Scientist: We have a nanobody against the T6SS immunity protein Tdi1 C-terminal domain-containing protein from Mucilaginibacter.

Target: MDYYLDELIINLNGINAAGLMDTWLWLIKDFKEILMISKLGDLFFIGYDDCIYWLATDMCDLSKVADDKQEFYSFLNDDEKVDNWFMPQLLKELEDACIYLGDHQVYSYKKMPVLGGEYTVNNLKPVDVKIHFEFIGIIGEQIKDLPNGTNVKIKIVD

Starting nanobody: EVQLQASGGGLVQAGGSLRLSCAASGRTEYIYVMAWFRQAPGKEREFVTAISKSGGSTSYTDSVKGRFTISRDNAKNTVYLEMNSLKPEDTAVYYCATAPRDYGDGVVREIYVQYWGQGTQVTVSS

A model of the two together, with the target as the first chain:
Amino acid sequence: MDYYLDELIINLNGINAAGLMDTWLWLIKDFKEILMISKLGDLFFIGYDDCIYWLATDMCDLSKVADDKQEFYSFLNDDEKVDNWFMPQLLKELEDACIYLGDHQVYSYKKMPVLGGEYTVNNLKPVDVKIHFEFIGIIGEQIKDLPNGTNVKIKIVD
Amino acid sequence: EVQLQASGGGLVQAGGSLRLSCAASGRTEYIYVMAWFRQAPGKEREFVTAISKSGGSTSYTDSVKGRFTISRDNAKNTVYLEMNSLKPEDTAVYYCATAPRDYGDGVVREIYVQYWGQGTQVTVSS
Repeated sequence: MDYYLDELIINLNGINAAGLMDTWLWLIKDFKEILMISKLGDLFFIGYDDCIYWLATDMCDLSKVADDKQEFYSFLNDDEKVDNWFMPQLLKELEDACIYLGDHQVYSYKKMPVLGGEYTVNNLKPVDVKIHFEFIGIIGEQIKDLPNGTNVKIKIVD
Repeated sequence: EVQLQASGGGLVQAGGSLRLSCAASGRTEYIYVMAWFRQAPGKEREFVTAISKSGGSTSYTDSVKGRFTISRDNAKNTVYLEMNSLKPEDTAVYYCATAPRDYGDGVVREIYVQYWGQGTQVTVSS
């Protein structure tokens, strides 16, 4: 099944990206520019080494996914990679449940999967993209060394 | 919710073979990666092998490459582990596991695992 990229990512027109990754500096060291943001609130970005990186906000995981932009776009023809990166079946279920994104919103987990949350419609809600990255970056830093499934209270000071 | 039922363990002589199975039930449409981990006595659980949803991408820890083969039957929601040329150091409880995504090099870290099976004992005698 073929997917158009526009169905999988948010529109960045009009987004003020300044400070978007400020709460992620504990993990992201080489951020040059945004390539795309998925509807599930993941970031694909270009590093100063021209490599393409994927920040998966469900697990607060950073990985290199391509050596350059051309290679990354070639991988978008691979349905398995598209399924892995964008989870289009979950997006379809959200839309079928009449849960839609507004301008500059992403589907953000109510309970993050790294903390035991499920990949279900009931665990996702539209959130402003800047708030999503800010909040998850704060949580990710607090939990970065914890084992999977550990119950913790998240401190939000100030 | 996903339930995983692993089976096929047992006692085998070094150099022998075993085939493990792991059947998944429940909300299986969101299972992207199926994997096997193992835990030897007194050791931490370690990644063994993983397979993608299509079966087109597999990964293996170095100590099992060439001896173990993972395969997947999506019609049955079942993953198989064919273990050949078994060694005493392969003795462990083997756990099947699922993850919704592959976050990198095909190795599934425990933190990525969403559901675990009960485990099945493999004992390789010298």

How does it sit?

Colleague: All structures and binding changes here are computed, not measured. Numbering runs sequentially along each chain, without an antibody scheme. In the binder's CDR3 loop, R101 pairs with target D42 and D58, while Y103 lies against target W54 and its neighbours. CDR2 meets target E80, and CDR1 reaches target N84, Q89 and E93.

Scientist: The first step combines G56->R and Y103->L. G56 has no steady contact, while Y103 also hydrogen-bonds to target D58 and Y119. Is predicted binding improved or worsened?

Colleague: Greatly worsened. R56 gains salt bridges to target D78 and E80, but L103 keeps only target W54, and the pose shifts. Losing tyrosine's ring and hydroxyl is a plausible cause, though neither mutation is isolated.

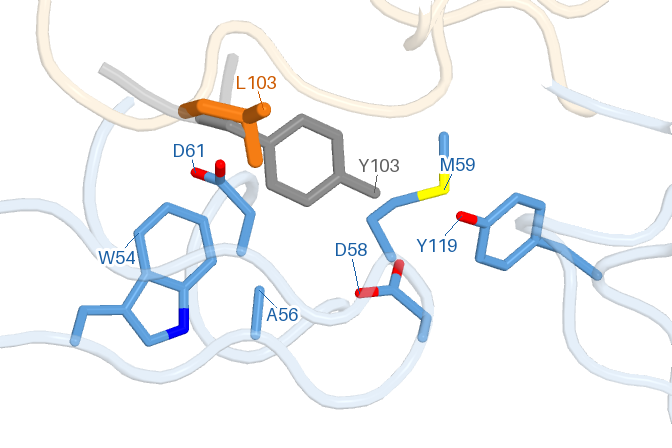
Y103->L beside target W54, D58 and Y119, with the old side chain gray, the new orange and target residues blue. Throughout, dashed lines are the polar contacts of just the one model drawn; a bond that most other predictions lack is treated as absent in the text.

Scientist: Besides its salt bridges, R101 touches target W54 and M87 and hydrogen-bonds to the target backbone at N84 and W85. Would you expect R101->I to loosen the hold?

Colleague: Yes, sharply, and no reliable pose emerges. Isoleucine can supply neither the charge nor those hydrogen bonds, which probably explains it.

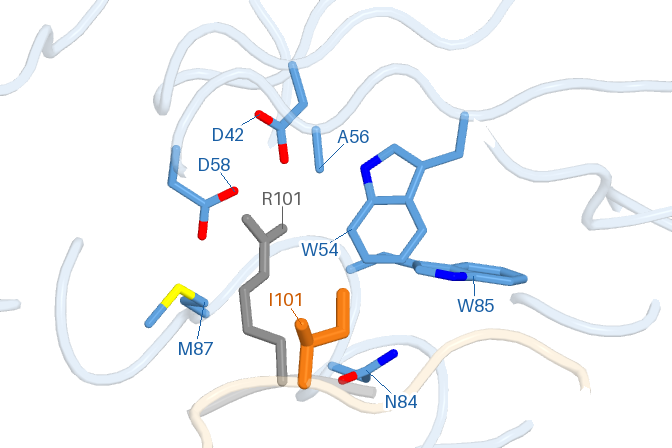
R101->I overlaid on the earlier pose, near target D42, D58, N84 and W85.

Scientist: D102 hydrogen-bonds through its backbone to target N84. Does D102->Q push predicted affinity up or down?

Colleague: Up, making this the current lead. The backbone bond is unchanged, so contacts don't explain the gain. Removing a negative charge near an acidic surface may help.

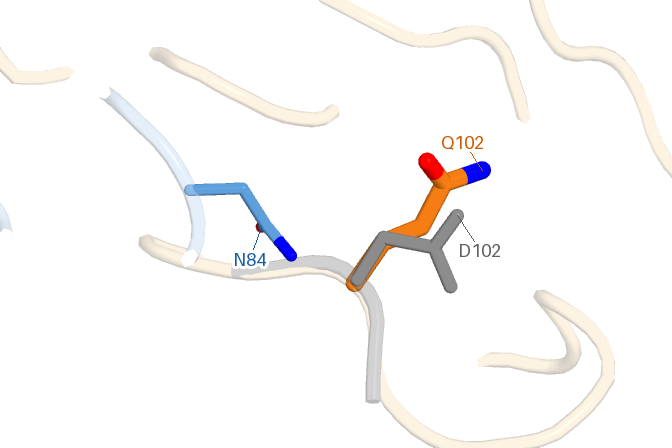
D102->Q beside target N84.

Scientist: S52 hydrogen-bonds to target E80. Does S52->R make the modelled association less stable?

Colleague: Yes, so the current lead keeps serine. R52 rests against target E80 and N84 without forming a salt bridge, which in this setting may not repay the lost hydrogen bond.

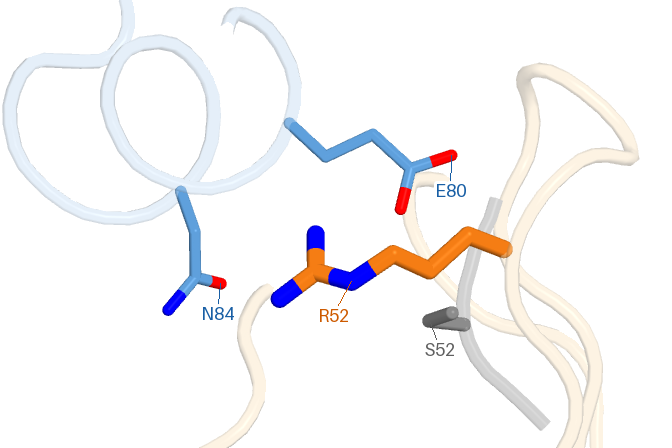
S52->R beside target E80 and N84.

Scientist: Next come Y32->S and R101->N. Y32 touches target D83, and R101 bridges to target D42 and D58. Is the prediction an improvement or a regression?

Colleague: A large regression, with no dependable pose. Short, neutral asparagine presumably cannot replace arginine, although Y32->S may contribute.

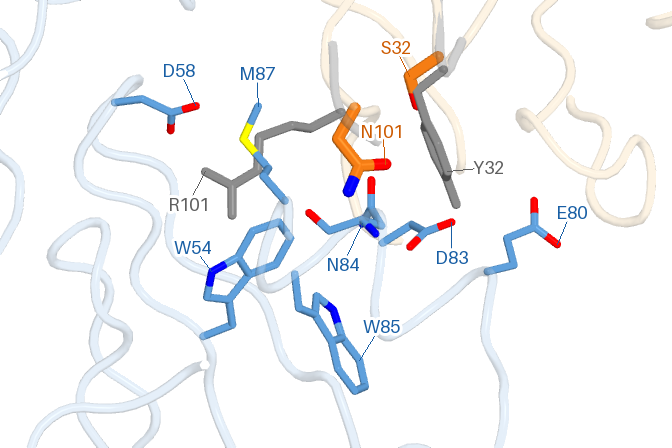
R101->N and Y32->S overlaid on the earlier pose, near target D58, D83 and N84.

Scientist: Y112 touches target M59 and hydrogen-bonds to target D61. Would you expect Y112->T to loosen the hold?

Colleague: No, the predicted hold tightens, and the mutation joins the current lead. T112 meets target M59 and Y119. Binder R109 and I111 gain contact with M59, and I111 with target L115, while CDR1 lets go of target E93. The smaller residue may let CDR3 settle onto this hydrophobic patch.

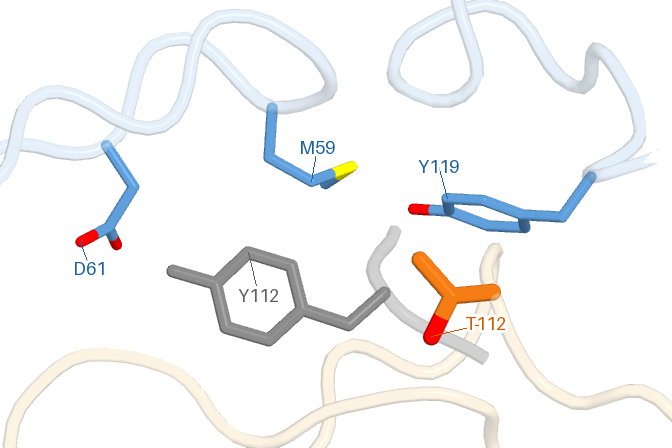
Y112->T beside target M59, D61 and Y119.

Scientist: E29 has no steady target partner. Does E29->Q move computed affinity up or down?

Colleague: Neither, it seems, so it isn't kept. Q29 also finds no lasting contact, suggesting this charge matters little here.

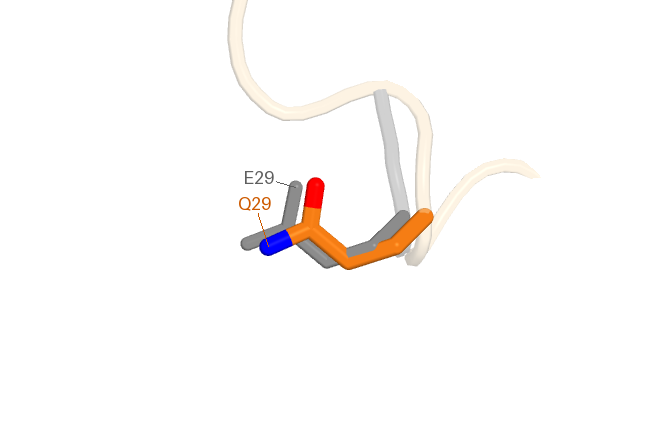
E29->Q, with no target residue close enough to draw.

Scientist: Y30 rests on target Q89, while Q114 has no regular contact. Do Y30->K and Q114->R together destabilize the modelled association?

Colleague: No, stability is about the same, and the current lead stays. K30 forms a salt bridge with target E93, perhaps just trading one contact for another, and R114 stays unengaged.

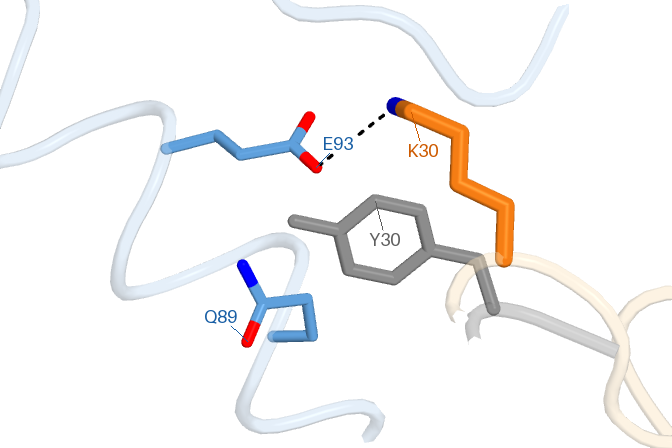
Y30->K beside target Q89 and E93.

Scientist: K53 bonds through its backbone to target E80. Is K53->R a gain or a loss for predicted binding?

Colleague: Neither; it performs on par and isn't adopted. The charge and backbone bond both persist, which likely explains the tie.

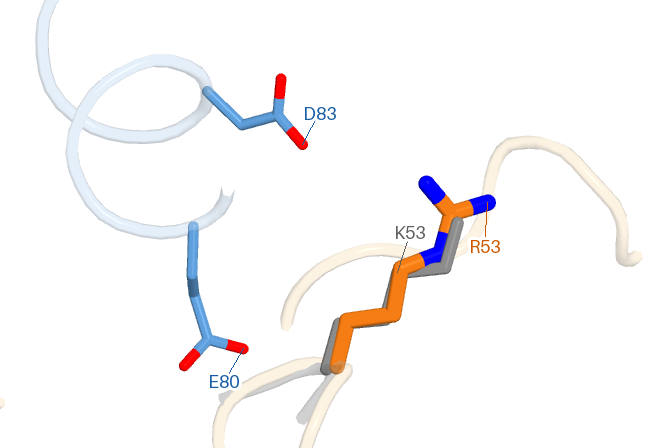
K53->R beside target E80 and D83.

Scientist: R109 lies against target M59 and hydrogen-bonds to target N148. Would you expect R109->I to weaken the grip?

Colleague: Yes, severely, and the binder cannot be placed with confidence. Arginine's reach and polar tip seem to offer something a branched hydrocarbon cannot.

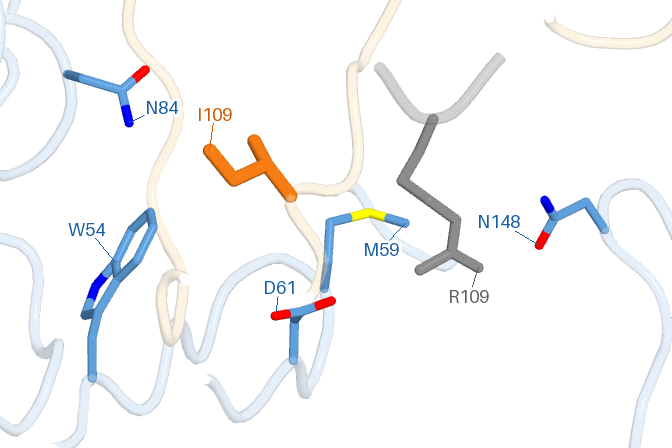
R109->I overlaid on the earlier pose, near target M59, D61 and N148.

Scientist: T112 sits against target M59 and Y119. Which way does T112->D push predicted affinity?

Colleague: Down. D112 only grazes M59. Binder R109 loses its packing there and I111 loses target L115 and G116, although Y30 regains target E93. A carboxylate probably suits this hydrophobic patch poorly.

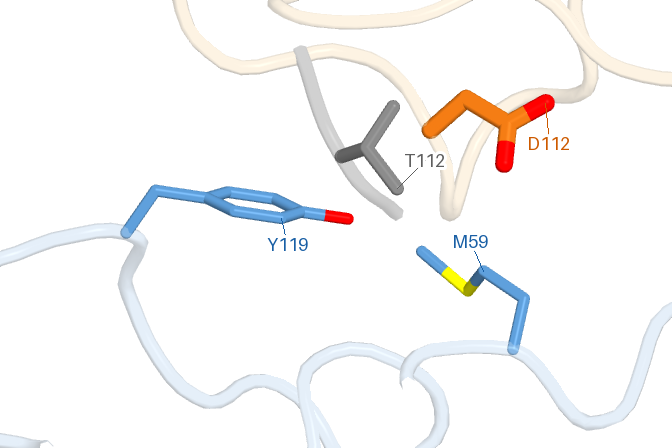
T112->D beside target M59 and Y119.

Scientist: Now take R101->N with T112->M, changing the residues that meet target D42 and D58, and M59 and Y119. Is the modelled association less stable?

Colleague: Yes, far less, with no trustworthy pose. The loss of R101 could account for that, so methionine's own effect is unknown.

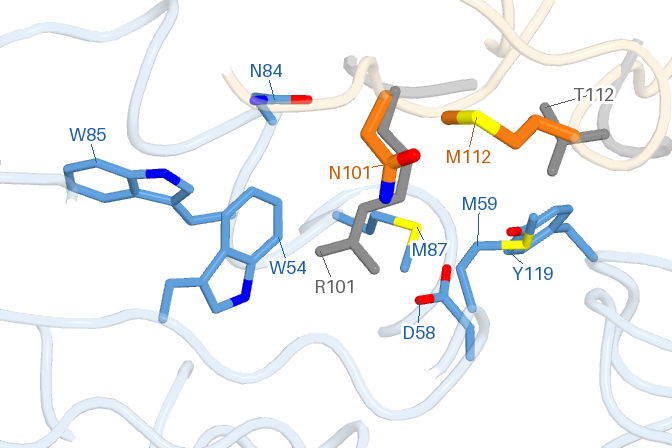
R101->N and T112->M near target D58, M59 and Y119.

Scientist: Y32 touches target D83, and S54 hydrogen-bonds to target E80. Is Y32->N with S54->I a predicted improvement or regression?

Colleague: Neither, so the current lead stands. I54 now leans on D83, which N32 scarcely reaches. That may offset the lost bonds to E80, including binder K53's, and Y30's lost contact with target Q89.

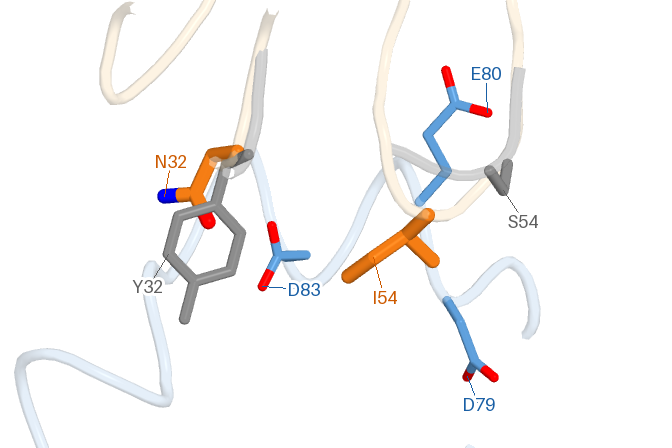
S54->I and Y32->N near target D79, E80 and D83, with the old binder overlaid on the new pose.

Scientist: P100 rests against target Y119. Would you expect P100->L to loosen the hold?

Colleague: Yes, considerably. Leucine still touches Y119, but binder Y30 loses target Q89 and I111 loses target L115. Proline restricts the backbone, so it may be shaping CDR3.

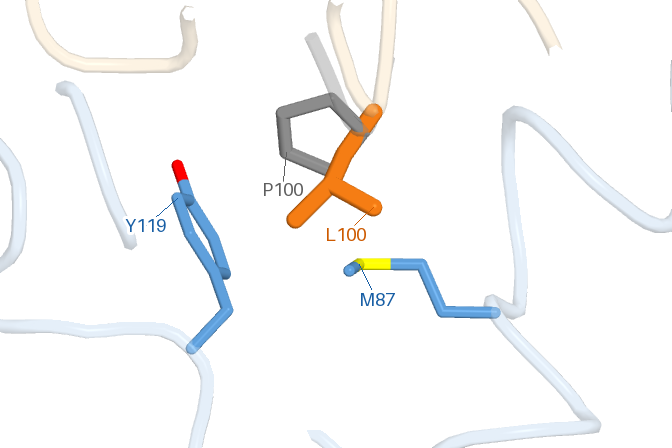
P100->L beside target M87 and Y119.

Scientist: Y30 touches target Q89, and S52 bonds to target E80. Do Y30->K and S52->R together send computed affinity up or down?

Colleague: Up, and both enter the current lead. K30 has no steady contact, while R52 lies against target E80 and N84 and hydrogen-bonds to N84. Bonds to E80 pass from binder K53 and S54 to G56 and S57. This rearrangement may help, but S52->R alone hurt an earlier lead and Y30->K was neutral alongside Q114->R, so neither gets sole credit.

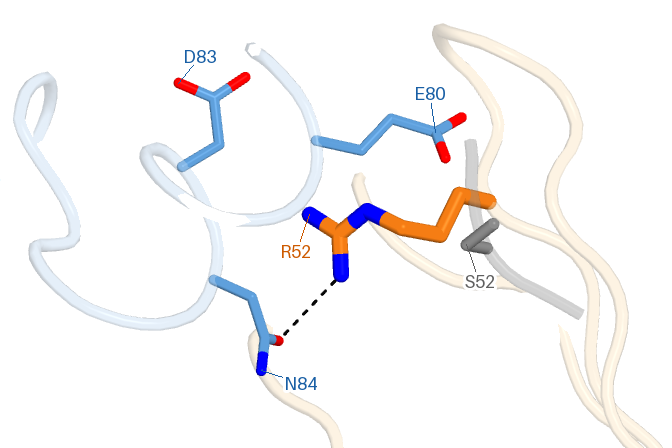
S52->R beside target E80, D83 and N84.

Scientist: R101 still pairs with target D42 and D58, while G104 brushes target D61 and S63. Does R101->M with G104->N destabilize the predicted complex?

Colleague: Yes, greatly, leaving the pose uncertain. Methionine is long but uncharged, so the missing salt bridges are a likely cause. G104->N cannot be judged separately.

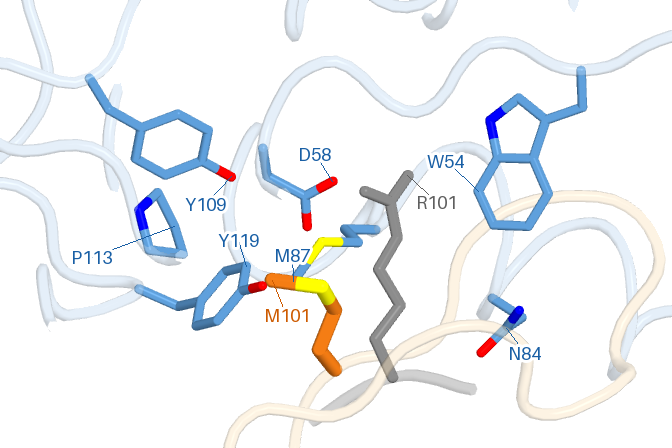
R101->M overlaid on the earlier pose, near target W54, D58 and M87.

Scientist: And R101->L alone, facing those same aspartates: better or worse for predicted binding?

Colleague: Far worse, with no convincing pose. Hydrophobic bulk apparently isn't enough, even with target W54 and M87 nearby.

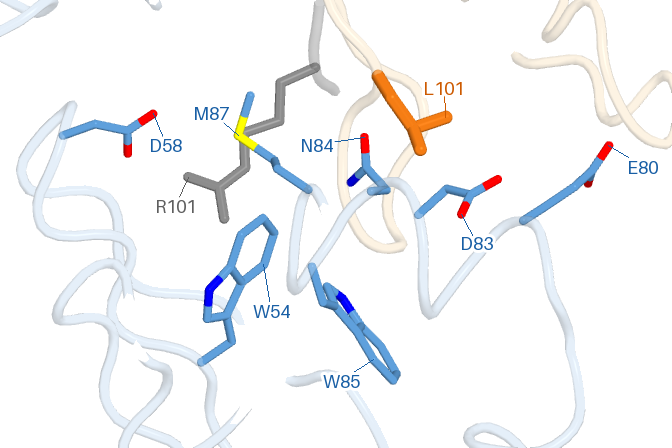
R101->L overlaid on the earlier pose, near target W54, D58 and M87.

Scientist: S54 now only skims target E80. Would you expect S54->Y to loosen the hold?

Colleague: No, the predicted hold is about the same, and serine stays. Tyrosine hardly touches E80 either, so its ring seems to add little.

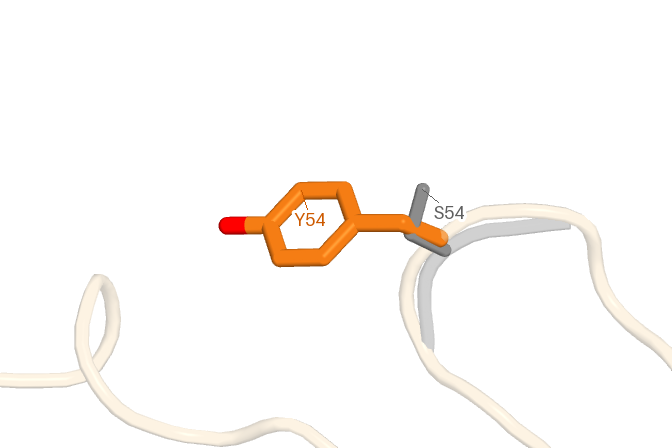
S54->Y, with no target residue close enough to draw.

Scientist: Which design comes out best overall?

Colleague: The one carrying Y30->K, S52->R, D102->Q and Y112->T. It is predicted to bind far better than the start, with a confidently modelled interface.

Its sequence: EVQLQASGGGLVQAGGSLRLSCAASGRTEKIYVMAWFRQAPGKEREFVTAIRKSGGSTSYTDSVKGRFTISRDNAKNTVYLEMNSLKPEDTAVYYCATAPRQYGDGVVREITVQYWGQGTQVTVSS

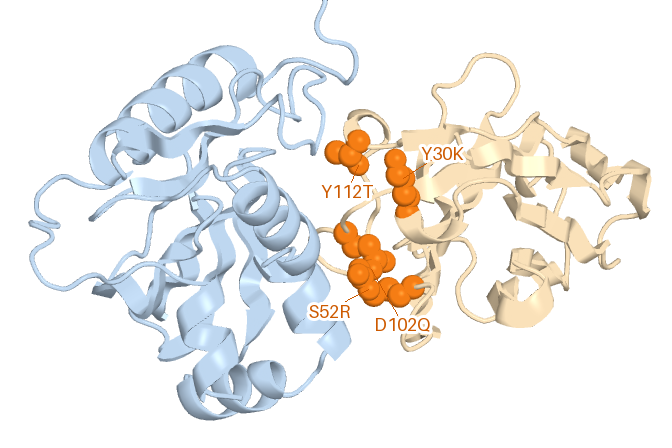
The final complex, with the target pale blue, the binder pale orange and the changed side chains as orange spheres.

Scientist: So what does this target want from a binder?

Colleague: The predictions favor an interface carried by CDR3. Arginine at binder position 101 pairs with target D42 and D58 and bonds to the target backbone, and every variant replacing it fares far worse. They also favor proline at 100, arginine at 109 beside target M59 and D61, and probably tyrosine at 103 against target W54 and D58. Neutral glutamine beats aspartate at 102, and small, uncharged threonine suits 112, with binder I111 covering target M59, V114 and L115.

CDR2 holds target E80 largely through backbone bonds, with arginine at 52 favored only in combination with other mutations. Binder positions 29, 53 and 54 tolerate the changes tried. The things to avoid are aspartate at 102 or 112, and hydrophobic replacements for the two CDR3 arginines that face this acidic surface.